# A helical minibinder against maleate isomerase

The target is maleate isomerase from Actinomycetes, or possibly one domain of it. Its site is a largely helical surface, where a hydrophobic patch of leucines, alanines and a tryptophan is bordered by arginines and other polar residues.

Target sequence: MNRGRVGVIVAPPNPSAEPELTRLLGSRADMHVARFPVRPGLSHADRLEGYNAALYAMTDAFGGLRLNAMVMACSEPRYLLGPDEDREQCADLSEATGVPFASSTLATREALDHARVSDIVLVSPYQPWVTELAERFWKSAGINVTQVVQVRAEHGYSSYAVTPAELISQVELAEPPGDAVLLFTGTGMATLPVLARLTRGNDRTLLTSNLCTAWWALSRATGGHVTLSRVPHRRHTQEQEPRRHTA

Starting binder, a minibinder of 93 residues: MSEELKEIVKEYKEKLKELLEDMINDDDDEEKFEEVKEAVKEFMEKIADSDNLDDEEAEDIEIQLKFLLFLVKIGIKEGKNNDLYFIIELFGL

Backbone model:
Amino acid sequence: MNRGRVGVIVAPPNPSAEPELTRLLGSRADMHVARFPVRPGLSHADRLEGYNAALYAMTDAFGGLRLNAMVMACSEPRYLLGPDEDREQCADLSEATGVPFASSTLATREALDHARVSDIVLVSPYQPWVTELAERFWKSAGINVTQVVQVRAEHGYSSYAVTPAELISQVELAEPPGDAVLLFTGTGMATLPVLARLTRGNDRTLLTSNLCTAWWALSRATGGHVTLSRVPHRRHTQEQEPRRHTA
Amino acid sequence: MSEELKEIVKEYKEKLKELLEDMINDDDDEEKFEEVKEAVKEFMEKIADSDNLDDEEAEDIEIQLKFLLFLVKIGIKEGKNNDLYFIIELFGL
């Protein structure tokens, strides 16, 4: 399989998107990273708006590097926009660059749609006002948010500081249903270490922003096996041919 | 990687390949998915019992197996065979 190239755009303080995407992409695709510029002194909301406003310029940061896909590995800024504008901007960037482009929220939305998931438990490390925007975002995208689990780091709400142990403890305390689909929103959380623990002994499905982003990116970076030529040419149709098969 | 671990990895790669190929030919995706989940669980238990892995190596294998399960779970809907072929290729099965 030819190794494609994935351009990843991250917020400056994000400690988790690169390590997690590195592990998920593995030897299957090359990752190239650009970071949004640091802008000190902005309010939280202004910083998020600034990331969205800078996004077009950030796609130029890869220069002449040929990419098979680009991702904005951020969820918070997209919650300000809503799901329709998020999708529209991703489509505009794809057209403008000639490279498939998604935010982590669009990649997650596509994974939910692909899996035909309509109900989630939303696990959010954000301040309550951002969590409220996230809940509205998913509801506007047609996803029923059946429960919100607010998770905290030691010093308050921080996706960048909440630990795997804190995630496990707080999610277990919230007692989500044994067959729930949990969405860990945000690329900034260290979520890979918790996947086995929170699915042990139950039928839960865990989605994380980084899992969905990796799936979306690999689908575009690993060659033609996921191309438009997915016409269903069954090697069989049903049991109608067991007597006619030669082998 | 120890010789023991290499043989465990080889055994479970073959088993996972067979299960995914069976899903391509099978009309009961949920039963077959449970078999894949069980095979991954058994693999993880054997790795956890191995004295020859450090914690990072075990975590890497676990992460890759959970990613495989995620991909199978989201891919067993319409058009699943393309997704299953994709997974076989992606993990070198």

Every structure here is a prediction, and every statement about binding is drawn from those predictions without any measurement. Each mutant is made from the best design so far, the current lead, and compared with it.

## The third helix and the hydrophobic patch

The first substitution, K77->Y, replaces a lysine in the binder's third helix that rests against target residues A115 and R116. Predicted affinity is essentially unchanged, and the starting design remains the current lead. Tyrosine keeps both contacts and adds a backbone hydrogen bond with R116, to no apparent benefit.

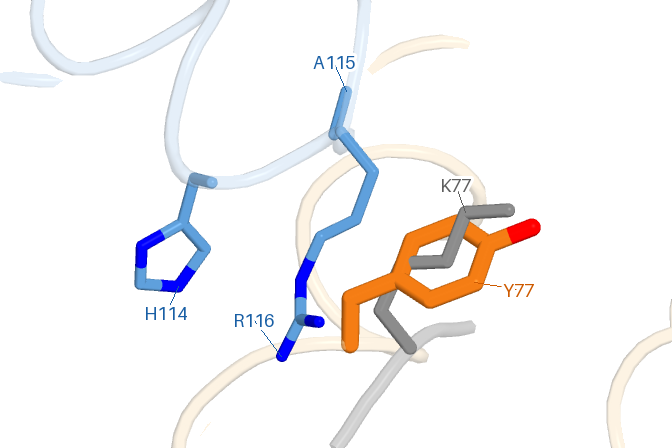
K77->Y beside target H114, A115 and R116, with the old side chain gray, the new one orange and target residues blue. Each close-up shows one of several predicted models, with close polar atoms joined by dashes; a bond that most other predictions lack is treated as absent in the text.

F67->Y adds a hydroxyl to a ring that sits among the target's L24, L211, A214 and L218. The mutant ranks lower. The binder shifts, Y67 loses target A214, and binder F70 leaves target W215. A hydroxyl is probably costly to bury in such nonpolar surroundings.

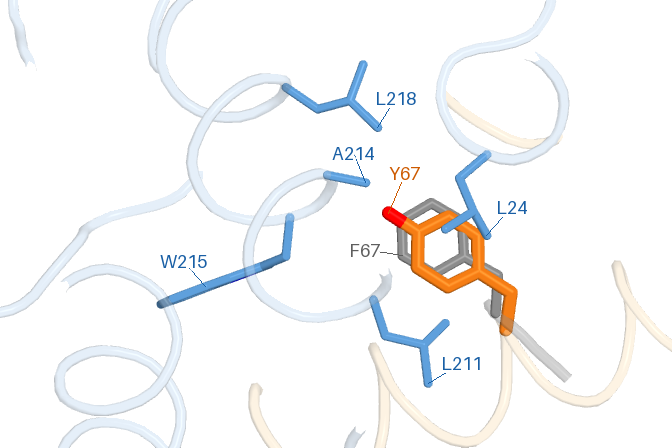
F67->Y among target L24, L211, A214, W215 and L218.

## The fourth helix

N82->W, L90->Y and F91->D come together. N82 only grazes target R230, while L90 lies against target R28, L218 and T222, with a backbone hydrogen bond to R28. F91 also leans on R28. Predicted binding is weaker. In the shifted complex, W82 brushes target H225 and V226, and neither Y90 nor D91 holds a lasting contact. Lost packing around R28 is a plausible cause, though no substitution is tested alone.

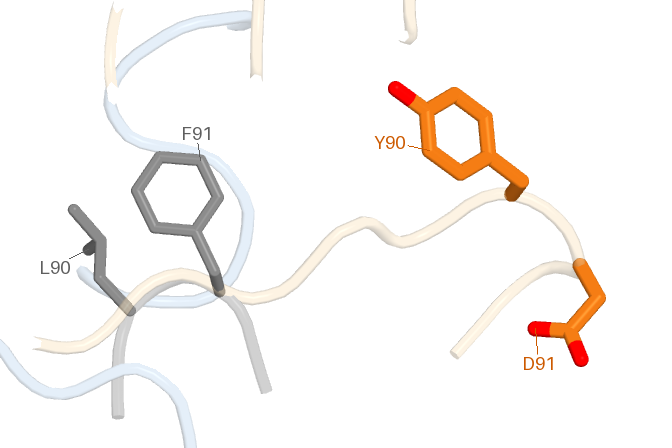
L90->Y and F91->D, with the old binder overlaid on the new pose and no target residue near enough to draw.

## The middle of the interface and its margins

The next mutant combines K66->N, F70->Y and E89->Y. K66 lies on target L195 and A196 and hydrogen-bonds to T199. F70 nestles among target L207, L211, C212 and W215, whereas E89 has no regular partner. By the model, this mutant is much less likely to bind, and it cannot be placed reliably on the target. Another hydroxyl in a hydrophobic setting may be responsible, but the other substitutions cannot be excluded.

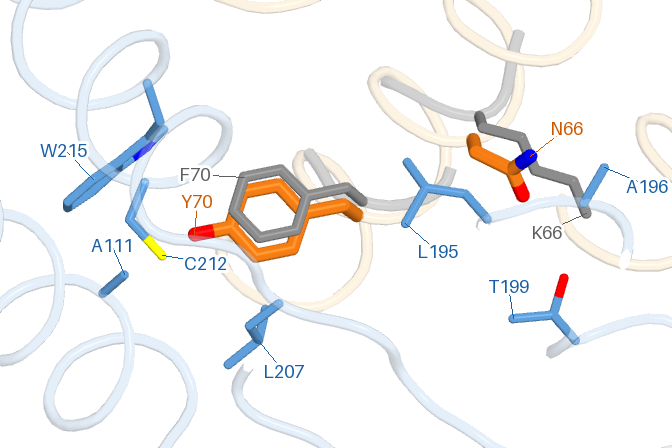
F70->Y and K66->N with target L195, A196, T199, L207, C212 and W215.

Y85->R changes a fourth-helix residue that makes no consistent contact with the target. The mutant ranks about level with the current lead and is not kept. Arginine finds no partner either, which suggests that this position lies outside the working interface.

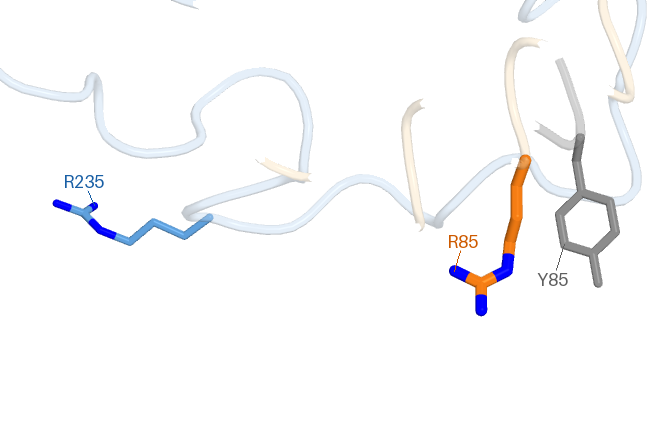
Y85->R near target R235.

E56->T, N81->Q and Y85->K alter three binder residues, of which only E56 reaches the target, lightly, at R23. Predicted binding stays much the same, so the current lead stands. None of the new side chains engages the target, and little seems to be gained or lost.

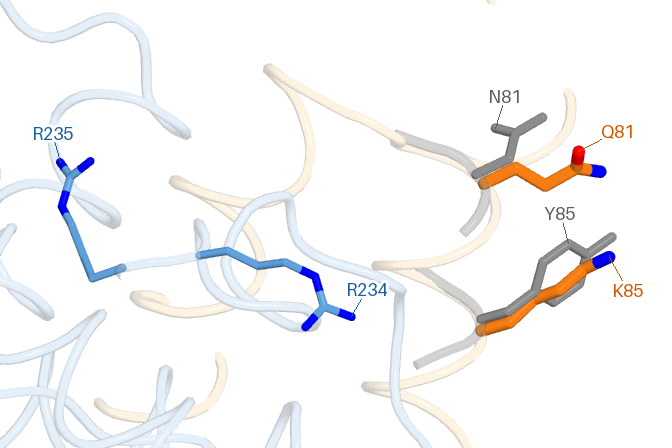
Y85->K and N81->Q near target R234 and R235.

F70->V, I74->Y and E89->S are made together. F70 occupies its pocket by target L207 and W215, I74 touches target A115 and W215, and E89 is free. Predicted affinity is far lower, and no dependable complex emerges. Valine may leave the pocket underfilled, or tyrosine may crowd position 74; this mutant cannot separate the two.

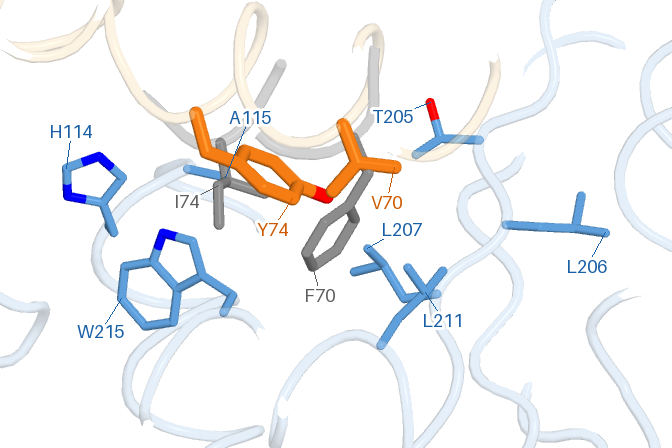
I74->Y and F70->V with target H114, A115, L207, L211 and W215.

## The charged rim and the patch within it

E78->R reverses a charge that forms a salt bridge with target R116, and the accompanying L90->M replaces the leucine on target R28, L218 and T222. The mutant is expected to be a weaker binder. The pose moves, and R78 hydrogen-bonds to target H114 and S229, with a backbone bond to R116. M90 keeps R28 and L218 but loses T222. Either a positive charge near R116 or the altered packing could explain the decline, despite the new hydrogen bonds.

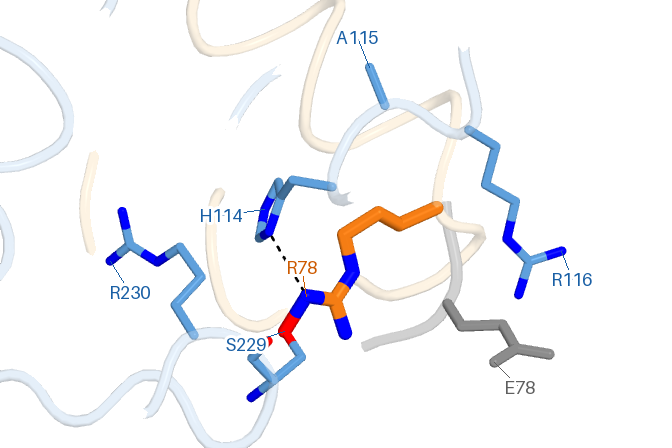
E78->R with target H114, R116 and S229, the old binder overlaid on the new pose.

F67->Q puts an amide in place of the ring lying on target L24, L211, A214 and L218. Predicted binding is much weaker, with no trustworthy placement of the binder. Because the substitution is made alone, it points directly to position 67. Glutamine presumably cannot replace the broad nonpolar surface of phenylalanine, and these neighbours offer little to satisfy an amide.

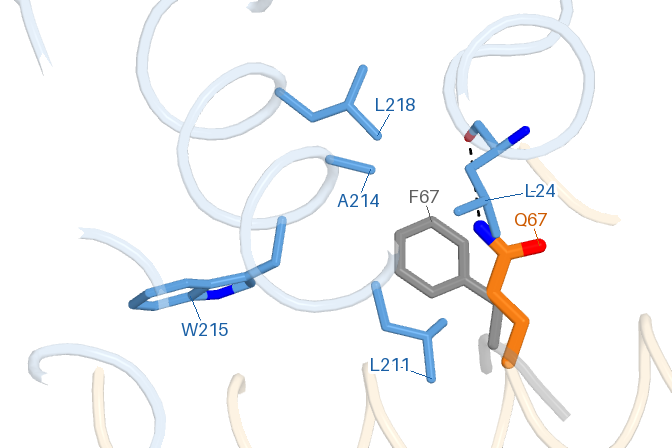
F67->Q among target L24, L211, A214, W215 and L218.

D60->W replaces an aspartate paired with target R23, while Y85->Q and E89->T change residues that stand clear of the target. This mutant ranks lower. The binder moves, W60 merely skims target R23 and G26, and Q85 and T89 remain unengaged. The lost salt bridge is the likeliest reason, since the indole finds little packing in exchange.

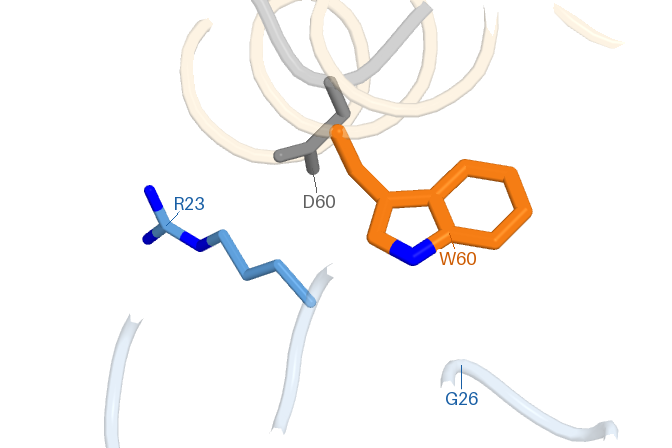
D60->W beside target R23 and G26.

## Around the target's W215

M44->K changes a second-helix residue with no stable target contact, and its companion L71->F changes a leucine resting on target W215. Predicted affinity is higher, and the mutant becomes the current lead. F71 spans target W215 and L218, while K44 remains unattached. As the pose adjusts, binder E59 gains a salt bridge to target R197 and binder E78 loses its bridge to R116. Fuller coverage of the patch by the larger ring is a reasonable explanation, although its effect is not isolated.

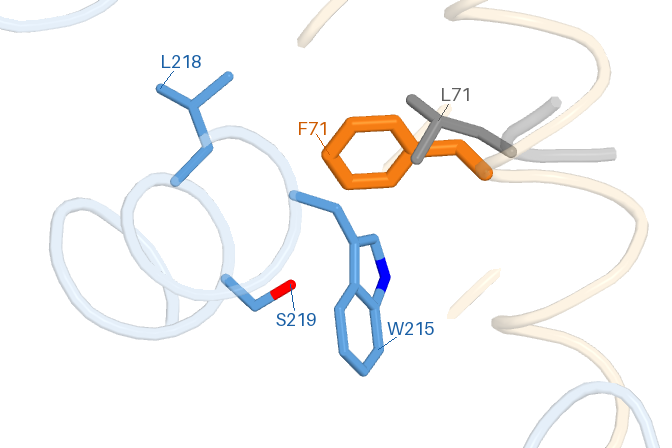
L71->F with target W215, L218 and S219.

I74->T, G75->K and E78->Q follow. In the current lead, I74 touches target A111, H114 and W215, G75 has no firm contact, and E78 lies against target H114 and hydrogen-bonds to it. The mutant is expected to be a stronger binder, and all three substitutions are carried forward.

T74 sits against target H114, A115 and W215, and adds a hydrogen bond to W215. K75 lightly touches target W215 and S219, and Q78 has no persistent partner. Threonine may suit this edge because it offers both a methyl group and a hydroxyl. Replacing glycine could also steady the helix, so the credit cannot be assigned.

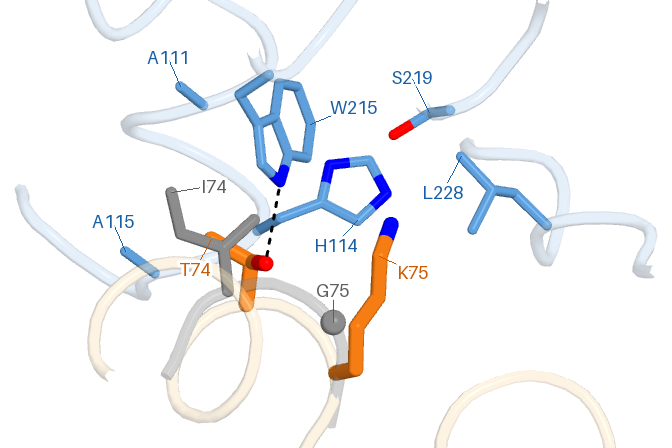
I74->T and G75->K with target A111, H114, A115, W215 and S219.

K75->P replaces the lysine that brushes target W215 and S219. The mutant ranks far lower. The binder repositions, P75 only skirts target R116, and binder T74 loses both its packing and its hydrogen bond with W215. Proline lacks the backbone NH that a helix relies on, so it probably distorts the segment that presents T74.

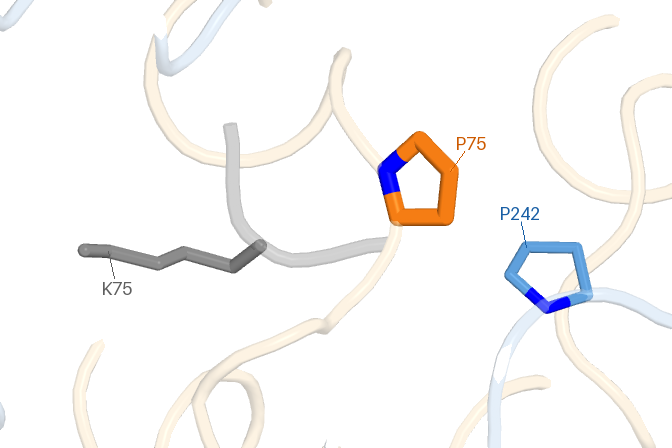
K75->P with target P242, the old binder overlaid on the new pose.

## The flanking helices and the target's L195 and T199

D83->K reverses a charge in the fourth helix, at a residue that now makes only glancing contact with target L228. Predicted affinity is much lower. K83 finds no partner, the pose changes, and binder L90 comes away from target L218. These contacts do not account for so large an effect.

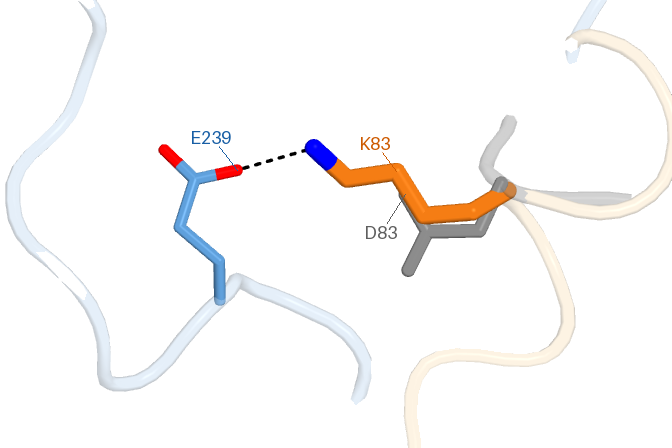
D83->K with target E239, the old binder overlaid on the new pose.

Q64->I, K66->E and E89->K form the next mutant. Q64 hydrogen-bonds to target R28 and the backbone of R23. K66 lies along target L195 and T199, hydrogen-bonding to the latter, and E89 is unengaged. Predicted binding is about equal, and the current lead is retained.

I64 gives up the hydrogen bonds, E66 reproduces the contacts of lysine, and K89 reaches target M1. Binder K44 gains a hydrogen bond to target T199, while binder K37 loses its salt bridge to target D203. Gains and losses may cancel, but position 66 seems not to need a positive charge.

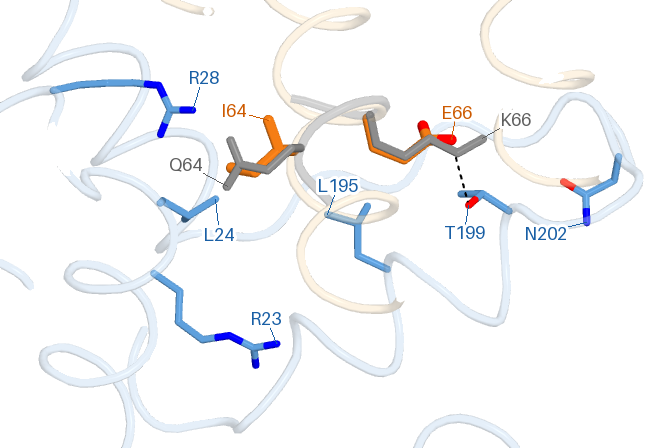
K66->E and Q64->I with target R23, L24, R28, L195 and T199.

K66->I, made alone, replaces the same lysine on target L195 and T199. By the model, the mutant is more likely to bind, and it takes over as the current lead. I66 contacts only L195, but the binder settles so that its K44 hydrogen-bonds to T199 and its K41 meets target G201. A compact hydrophobic side chain probably suits the leucine better than either charged residue, while K44 supplies the polar partner for T199.

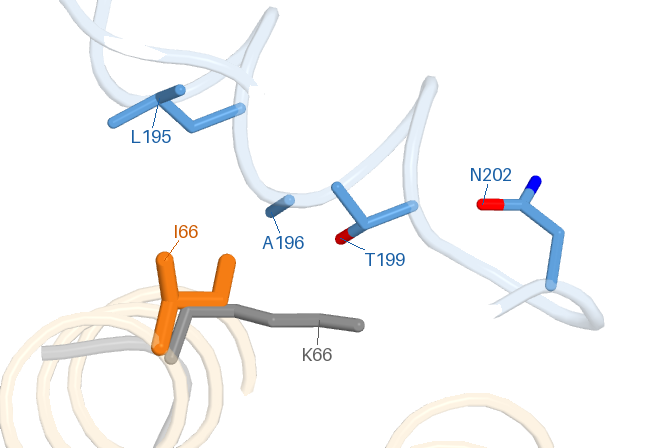
K66->I with target L195, A196, T199 and N202.

## Across the binding face

A48->L, F67->Q and F86->N span three binder helices. A48 rests on target R200 and F86 on target T222, while F67 now contacts target L24, L211, A214, W215 and L218. Predicted binding is weaker, so the mutant is set aside. In the displaced complex, Q67 retains only L24, hydrogen-bonding to its backbone. L48 scarcely reaches R200, and N86 grazes target G223 and V226. Losing the ring at 67 probably matters most, given the earlier result for F67->Q alone.

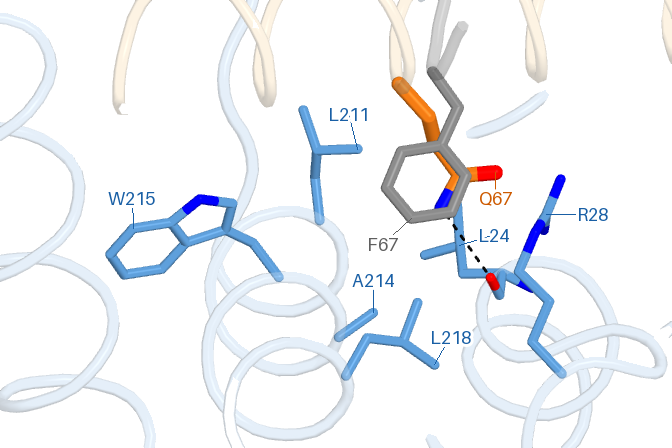
F67->Q with target L24, R28, L211, A214, W215 and L218.

## What the target asks of a binder

The best design overall carries M44->K, K66->I, L71->F, I74->T, G75->K and E78->Q. It ranks far higher than the starting design, and its interface is predicted with confidence.

Final binder: MSEELKEIVKEYKEKLKELLEDMINDDDDEEKFEEVKEAVKEFKEKIADSDNLDDEEAEDIEIQLIFLLFFVKTKIKQGKNNDLYFIIELFGL

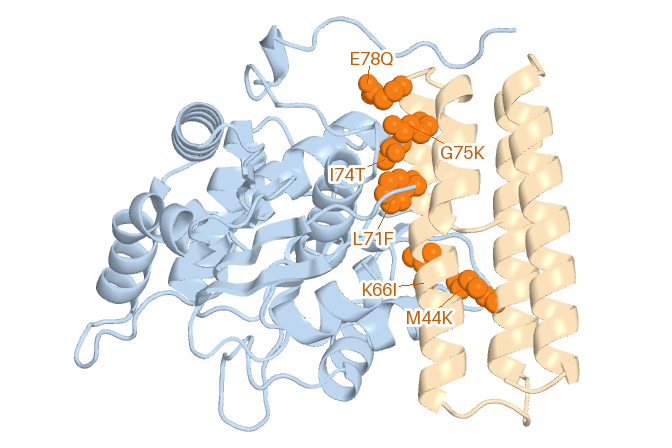
The final complex, with the target pale blue, the binder pale orange and side chains that differ from the start as orange spheres.

The predictions favor a hydrophobic face on the binder's third helix, with phenylalanines at 67, 70 and 71 covering the target's patch from L24 and L218 to L207 and W215. The evidence is clearest at 67, since 70 and 71 change only alongside other positions. Beside this core they favor isoleucine at 66 against target L195, and a small side chain at 74 that can both pack against W215 and hydrogen-bond to it.

At the rim, the favored design keeps acidic residues at 59 and 60 for target R23, lysine at 44 for target T199, and L90 and F91 against target R28. Binder position 85 appears permissive, and 77 accepts lysine or tyrosine. The predictions argue against polar groups at 67, proline at 75 and lysine at 83 and, less directly, against replacing F70, D60 or L90.